# Nanobody design against RimM

The target is the bacterial ribosome maturation factor RimM.

Target sequence: MQKREETHEENHYVVIGKILDTYGLGGGLKLQAYLDRKRWKGIRRVYLKRRGGPYVPFELESLKAHGKDQLIVKFAGFDSLEKVKGFKGAKVFLPRKELPSKKRGEYYYFELEGLEVITESGKPLGKVSGVVEQKPYDLLEIDGGKTYIPFVKELVKDVNIEGRKLVVSNILSEL

Starting nanobody, numbered sequentially along its chain: DVQLQASGGGSVQAGGSLRLSCVASQNILTFEWMGWYRQVPGSQRERVALIFKDIGTYAGSVEGRFTISRDNAKNSIYLQMNNLKPEDSAVYYCRAKRDRSYWGQGTQVTVSS

Computed backbone of the complex, before any changes:
């Protein structure tokens, strides 16, 4: 028997989108994509979770682009508004193992959390506690917001996911 | 030699805004980075914001409220300070880093309740 309280389901599943509303009368769902929409084309199955419930699989029947960063999706067997009206607001997940392959230099936000931040000369600056999505670049939140580091190649010199370290420019040691 | 002239301080009510300026006597593109620091009496000088090229980084206490920027044609950097709080009251100093650090004279910011 597996101990569920000691293993958070978030450690095995990653949120990849959110159902915003139904779309039409035939079971369409308007979805906010958190992954690049092109990467969704290889995904056959996603998981929805009710509060306090299990991750429930749903097979993707169709995907269509909608606006800038949204999709219209349909789940196999869910072909009417009545069958899908309860899905509004649900978060959409994939297991970590099923995430699309990433290009060199791309990282999922969960991969960055907990990395130890060091300068090129080895000075520790803290740990990544989160990522703040913003324009023109994302920010790495350090030690619960003690400081913020732009996630750009000019300042972030190396990201070692396996070694749990993130190397930054020595410029930041003057902080 | 390098001279930095800071200005734009003053008194303002909580929630108000101020814009600090720092003019360099030399081309600011020759500096590796520039920034703003602040100091209250009896405390060490602390970093507020740093600009590297056009990339700003901030202390957590001012993130989202302050914006550092530069104007290369005017050899200047700026600190736009919005939603000011009494704890932002301090003497503000600009700094430029090249072979060594160069510091401007301070400009006083006072935020009243």
């Amino acid at each position: 028997m597996q101990k569920r309280e000691e293993t958070h389901e978030e450690n095995h599943y990653v949120v990849i989108g959110k159902i915003l509303d139904t779309y039409g009368l035939g079971g369409g769902l308007k979805l906010q994509a958190y992954l690049d929409r092109k990467r969704w084309k290889g995904i056959r199955r996603v998981y929805l979770k009710r509060r306090g419930g299990p991750y429930v699989p749903f097979e993707l029947e169709s995907l269509k682009a909608h606006g800038k960063d949204q999709l219209i999706v349909k789940f196999a067997g869910f072909d009417s508004l009545e069958k899908v009206k309860g899905f509004k607001g649900a978060k959409v997940f994939l297991p970590r193992k099923e995430l699309p392959s990433k290009k060199r230099g791309e990282y999922y936000y969960f991969e960055l959390e907990g990395l130890e931040v060091i300068t090129e000369s080895g000075k520790p600056l803290g740990k990544v506690s989160g990522v703040v999505e913003q324009k023109p670049y994302d920010l790495l939140e350090i030690d619960g917001g003690k400081t913020y580091i732009p996630f750009v190649k000019e300042l972030v010199k190396d990201v070692n996911i396996e070694g749990r370290k993130l190397v930054v420019s020595n410029i930041l040691s003057e902080l | 030699d390098v001279q930095l002239q800071a200005s734009g301080g003053g008194s303002v009510q909580a929630g108000g805004s101020l814009r600090l300026s720092c003019v360099a006597s030399q081309n600011i593109l020759t500096f590796e980075w520039m920034g703003w620091y602040r100091q209250v009496p009896g405390s060490q000088r602390e970093r507020v914001a740093l600009i590297f090229k056009d990339i700003g980084t901030y202390a957590g206490s001012v993130e989202g409220r302050f914006t550092i920027s530069r104007d290369n044609a005017k050899n200047s950097i700026y600190l736009q300070m919005n939603n000011l709080k009494p704890e932002d009251s301090a003497v503000y100093y600009c700094r430029a880093k090249r072979d060594r650090s160069y510091w401007g004279q301070g400009t006083q910011v006072t935020v009243s309740s």

All structures here are computed models, so every effect on binding is a prediction rather than a measurement.

## CDR2 and neighbouring CDR1

Trial 1. What happens on mutating the binder's isoleucine 55 to valine and tyrosine 58 to tryptophan, both in CDR2?

Result: The pair underperforms the starting design in silico. Originally, Ile55 rests against the target's Tyr137, Pro150 and Glu154, and Tyr58's backbone hydrogen-bonds to target Thr147. The mutant has no reliable pose, and neither mutation can be singled out.

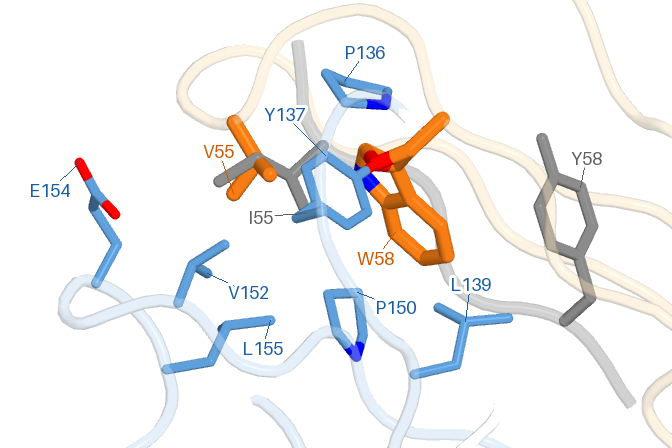
Isoleucine 55 to valine and tyrosine 58 to tryptophan, with old side chains gray, new ones orange, and target residues, including Tyr137, Pro150 and Glu154, blue. In every panel, a dashed line is a polar contact in that particular model; the text follows the consensus of the predictions, so the two can differ.

Trial 2. How does lysine 53 to asparagine, also in CDR2, fare?

Result: Predicted binding is reduced. Lys53 has no consistent partner on the target, so its contacts cannot explain why the mutant's placement becomes uncertain.

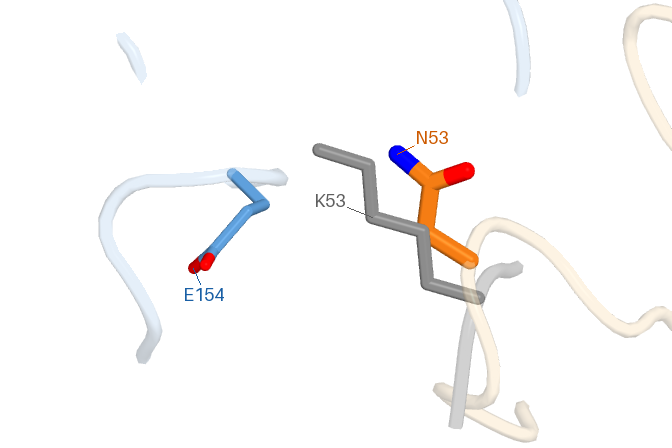
Lysine 53 to asparagine, with target Glu154.

Trial 3. What about leucine 50 to phenylalanine in CDR2?

Result: The modelled interface improves, and this becomes the parent sequence for further mutation. Leu50 touches target Leu175, while Phe50 reaches Leu172 as well. The larger ring probably covers more of this hydrophobic patch.

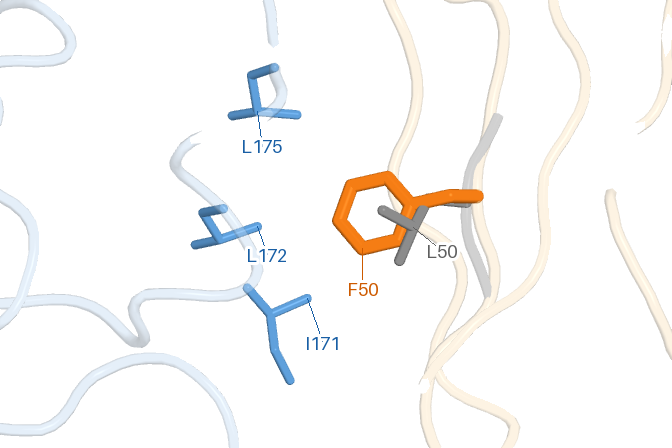
Leucine 50 to phenylalanine, with target Ile171, Leu172 and Leu175.

Trial 4. What follows from glutamate 32 to arginine in CDR1, together with tyrosine 58 to isoleucine?

Result: Predicted binding is essentially unchanged, and the parent sequence stays. Position 32 trades packing on target Ile171 for a salt bridge with target Glu174. Ile58 only grazes target Tyr148, and backbone hydrogen bonds from binder positions 58 and 60 to target Lys146, Thr147 and Tyr148 disappear. Gains and losses may cancel.

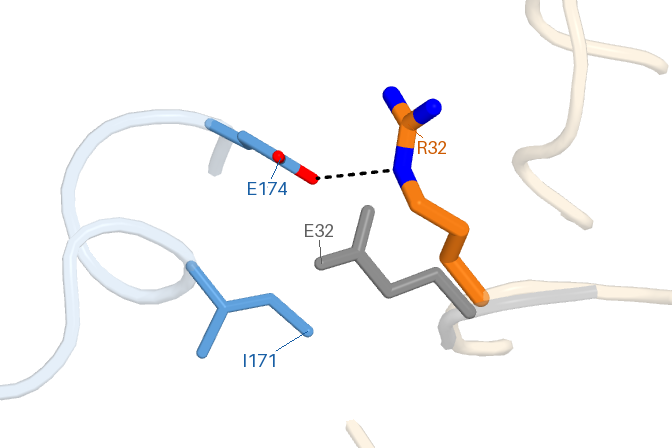
Glutamate 32 to arginine, with target Ile171 and Glu174.

Trial 5. Does glycine 56 to phenylalanine, in CDR2, make a difference?

Result: It ranks about level and is not kept. Either residue bonds to target Tyr137 through its backbone, so the ring adds no evident contact. Binder Arg47, in the framework, gains a hydrogen bond to target Ile171's backbone, but some packing on Ile171 and Leu175 is lost.

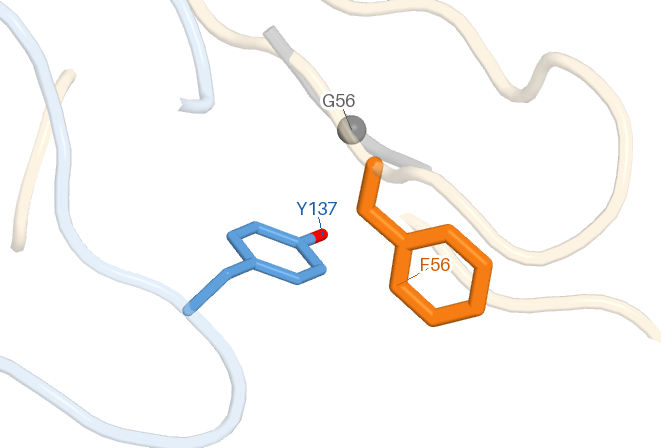
Glycine 56 to phenylalanine, with target Tyr137.

Trial 6. How does glutamate 32 to tyrosine do alongside phenylalanine 52 to histidine in CDR2?

Result: The design ranks worse. In the parent sequence, both positions touch target Ile171, and Phe52 also meets target Leu155. No dependable pose emerges for the mutant. Polar histidine may suit these greasy partners poorly, though Tyr32 could also be responsible.

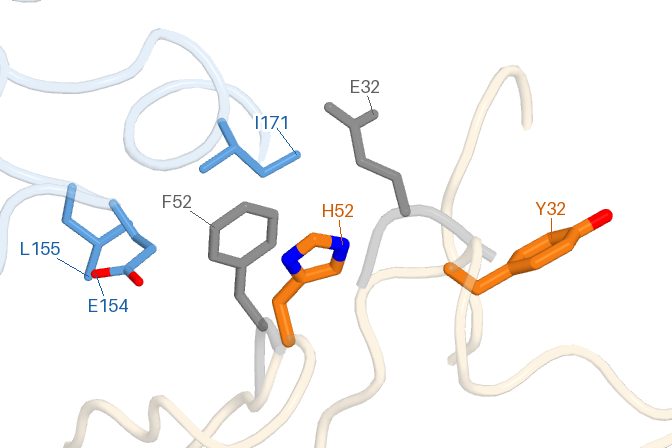
Phenylalanine 52 to histidine and glutamate 32 to tyrosine, with target Glu154, Leu155 and Ile171.

## The surface around target Pro150

Trial 7. What does threonine 57 to isoleucine, in CDR2, do?

Result: It brings a predicted gain and joins Phe50 in the parent sequence. Thr57 packs against target Pro150, and Ile57 adds target Leu155 and Leu172. The extra hydrophobic burial apparently outweighs lost backbone hydrogen bonds from binder Gly56 and Tyr58 to target Tyr137 and Tyr148.

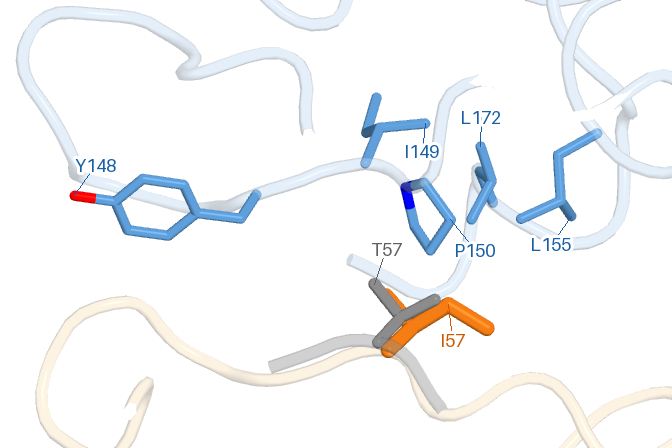
Threonine 57 to isoleucine, with target Pro150, Leu155 and Leu172.

Trial 8. And glutamate 32 to tryptophan with isoleucine 57 to tyrosine?

Result: The predicted loss is large. Glu32's contact with target Ile171 and Ile57's fit among Pro150, Leu155 and Leu172 give way to an uncertain pose. Either bulky ring might crowd the interface.

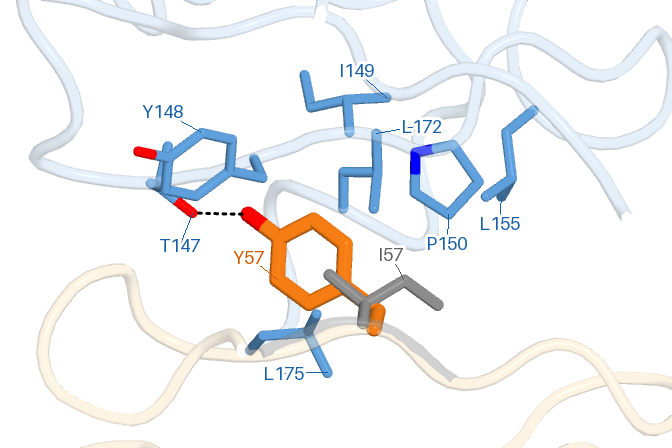
Isoleucine 57 to tyrosine, with target Pro150, Leu155, Leu172 and Leu175.

Trial 9. How does isoleucine 55 to valine fare alone?

Result: The modelled interface deteriorates. Val55 keeps target Tyr137 and Pro150 but exchanges Glu154 for Val152. With one carbon fewer, it probably covers this surface less fully.

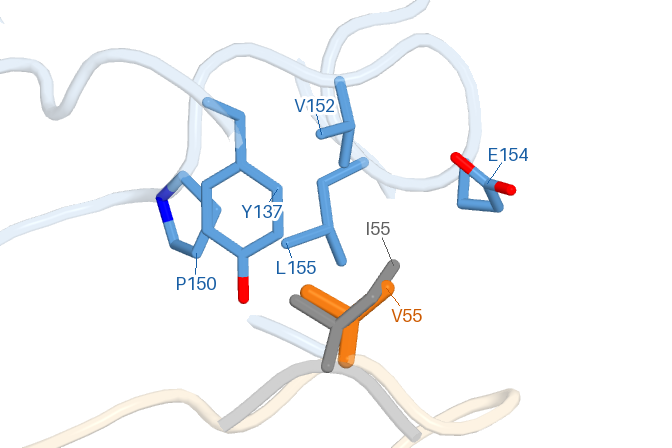
Isoleucine 55 to valine, with target Tyr137, Pro150, Val152 and Glu154.

## CDR2 positions 52 to 58

Trial 10. What happens with tyrosine 58 to glycine?

Result: The mutant underperforms in silico. Tyr58's backbone bond to target Thr147 goes, and Gly58 makes no lasting contact. Binder Ile55 gains target Val152, but Glu32 leaves target Ile171 and Ile57 leaves target Leu155. Glycine's flexibility may loosen this stretch of the binder.

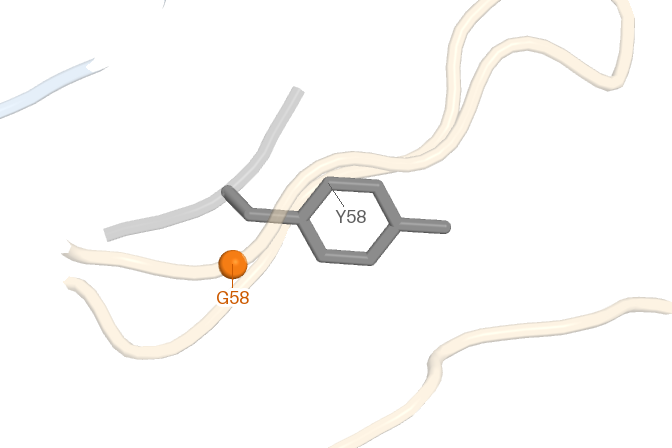
Tyrosine 58 to glycine, with no target residue near enough to draw.

Trial 11. What about tyrosine 58 to leucine?

Result: Predicted binding holds roughly steady, and Tyr58 stays. Leu58 merely brushes target Thr147 and Tyr148, while binder Gly56 regains its bond to target Tyr137. Having a side chain here seems to matter more than having an aromatic one.

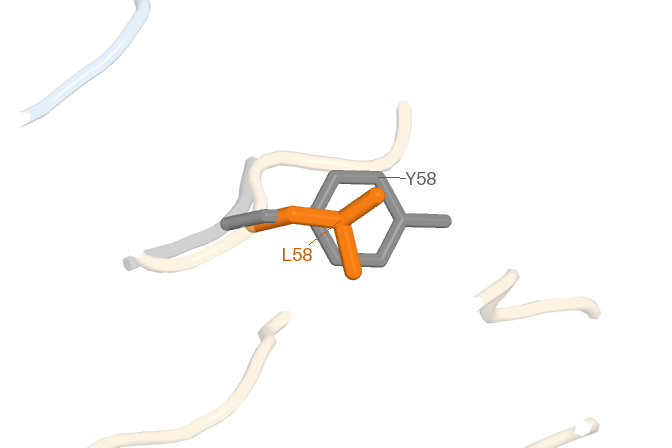
Tyrosine 58 to leucine, with no target residue close enough to show.

Trial 12. What comes of pairing phenylalanine 52 to valine with isoleucine 55 to phenylalanine?

Result: The pair far outperforms the parent sequence in silico, and both mutations are carried forward. Val52 retains target Leu155 and Ile171, while Phe55 adds target Val152 to Tyr137, Pro150 and Glu154. In CDR1, Trp33 gains packing on target Leu175 and a hydrogen bond to target Glu174. That glutamate loses its salt bridge with binder Arg95 and now lies near the like-charged binder Glu32. Redistributing bulk may seat the loop better, but neither mutation can be credited alone.

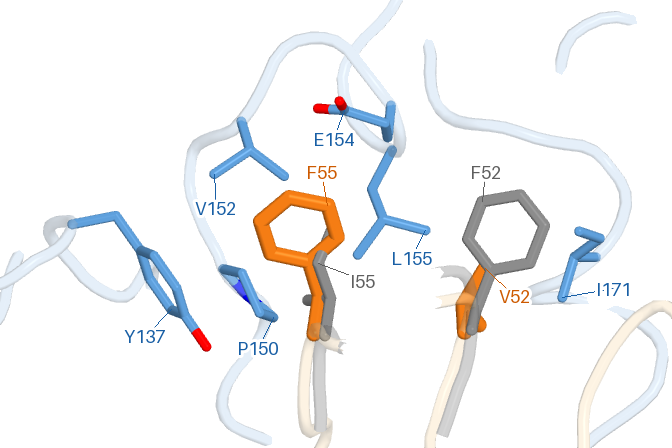
Isoleucine 55 to phenylalanine and phenylalanine 52 to valine, with target Tyr137, Pro150, Val152, Glu154, Leu155 and Ile171.

Trial 13. How does valine 52 to lysine compare?

Result: Predicted binding is sharply reduced. Val52 lies against target Leu155 and Ile171, whereas the lysine mutant cannot be placed with confidence. Burying a charge against these nonpolar residues is probably costly.

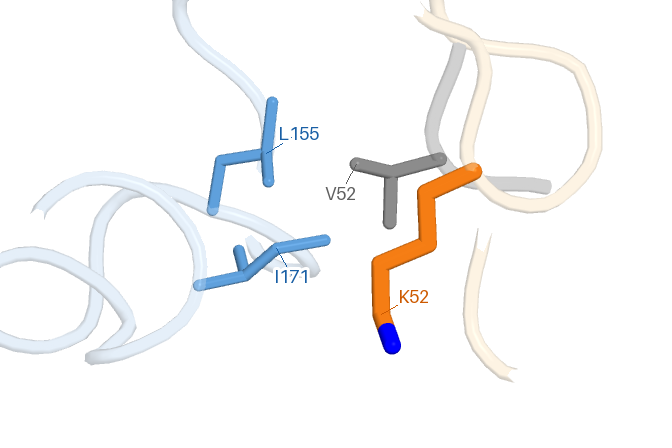
Valine 52 to lysine, with target Leu155 and Ile171.

Trial 14. What does isoleucine 57 to tryptophan do?

Result: It ranks far worse. Ile57 now nestles among target Pro150, Leu155, Leu172 and Leu175, and tryptophan leaves no convincing pose. As the tyrosine in trial 8 also suggests, this pocket seems too small for a large ring.

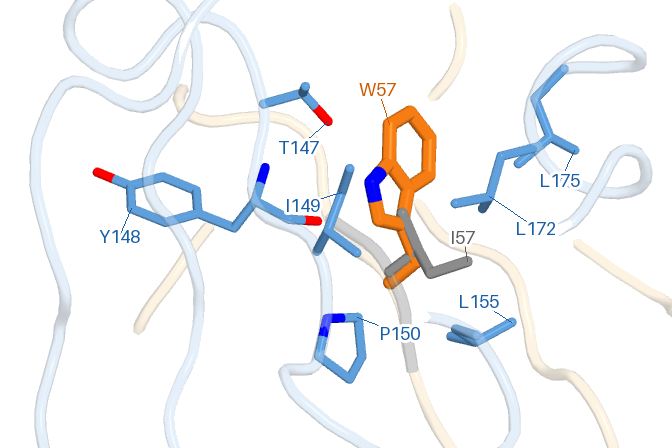
Isoleucine 57 to tryptophan, with target Pro150, Leu155, Leu172 and Leu175.

Trial 15. And glycine 56 to threonine?

Result: A predicted loss follows. Both residues only skim target Tyr137 and Pro150. Binder Tyr58 regains its bond to target Thr147, but Lys53 loses target Glu154, and Ile57 loses target Leu155 and Leu172. Since phenylalanine was tolerated in an earlier parent sequence, threonine's branching near the backbone, rather than its size, may shift the loop.

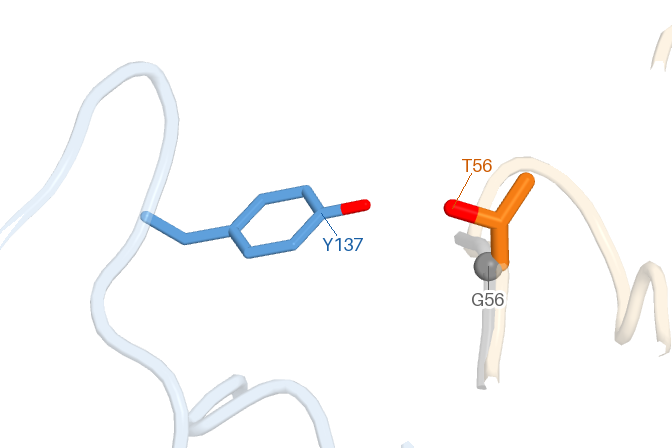
Glycine 56 to threonine, with target Tyr137.

## Facing the target's C-terminal end

Trial 16. What is the effect of arginine 95 to isoleucine, in CDR3?

Result: The modelled interface deteriorates greatly. Arg95 makes only glancing contact with target Glu174, and Ile95 has no stable partner. Binder Trp33 also loses its bond to Glu174 and its packing on Leu175, while Glu32 no longer sits near Glu174. Arginine may support Trp33 or offset the nearby negative charges.

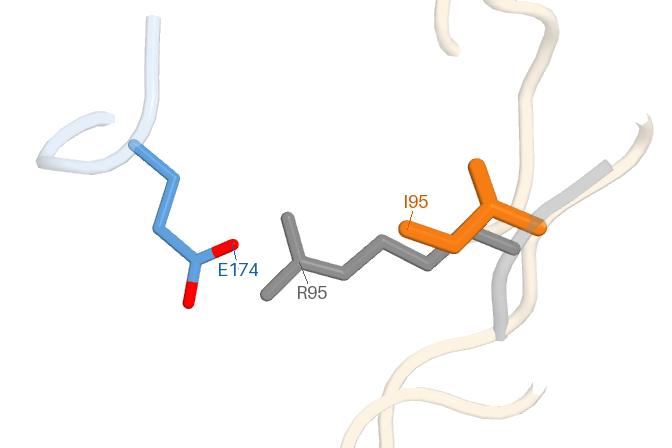
Arginine 95 to isoleucine, with target Glu174.

Trial 17. What about phenylalanine 50 to leucine with valine 52 to histidine?

Result: The design ranks much worse. Leu50 still touches target Leu175, but His52 keeps only Ile171, losing Leu155. Binder Phe55 slips off target Pro150 and Trp33 loses its bond to Glu174, although Tyr58 bonds to Thr147 again. Weaker hydrophobic packing from either mutation could be the cause.

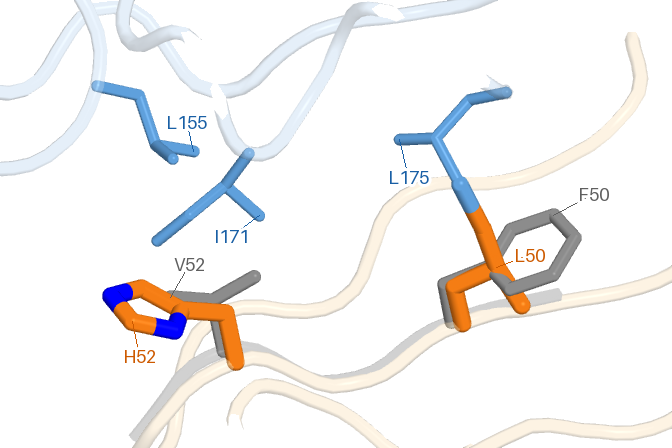
Valine 52 to histidine and phenylalanine 50 to leucine, with target Leu155, Ile171 and Leu175.

## What RimM wants from a binder

The best design comes from trial 12 and carries Phe50, Val52, Phe55 and Ile57. It ranks far better than the start, with a moderately confident predicted interface.

Final sequence: DVQLQASGGGSVQAGGSLRLSCVASQNILTFEWMGWYRQVPGSQRERVAFIVKDFGIYAGSVEGRFTISRDNAKNSIYLQMNNLKPEDSAVYYCRAKRDRSYWGQGTQVTVSS

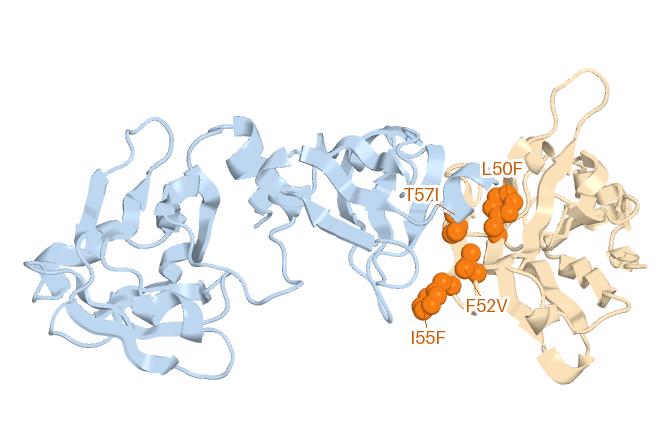
The final complex, with the target pale blue, the binder pale orange and side chains that differ from the start as orange spheres.

The predictions favor well-fitted hydrophobic side chains in the binder's CDR2. Phe50 covers target Leu175, and Ile57 fills the pocket formed by Pro150, Leu155, Leu172 and Leu175. Val52 against target Leu155 and Ile171 is favored as a pair with Phe55 across Tyr137, Pro150, Val152 and Glu154.

Around this core, the models favor keeping binder Trp33 and Arg95 near target Glu174, and Lys53 beside target Glu154. Backbone bonds from binder Tyr58 and Gly60 to target Tyr148 and Lys146 hold the edge, and leucine appears tolerable at 58.

The predictions disfavor charged or polar residues at binder position 52, valine at 55, threonine at 56, large rings at 57, glycine at 58, asparagine at 53 and isoleucine at 95.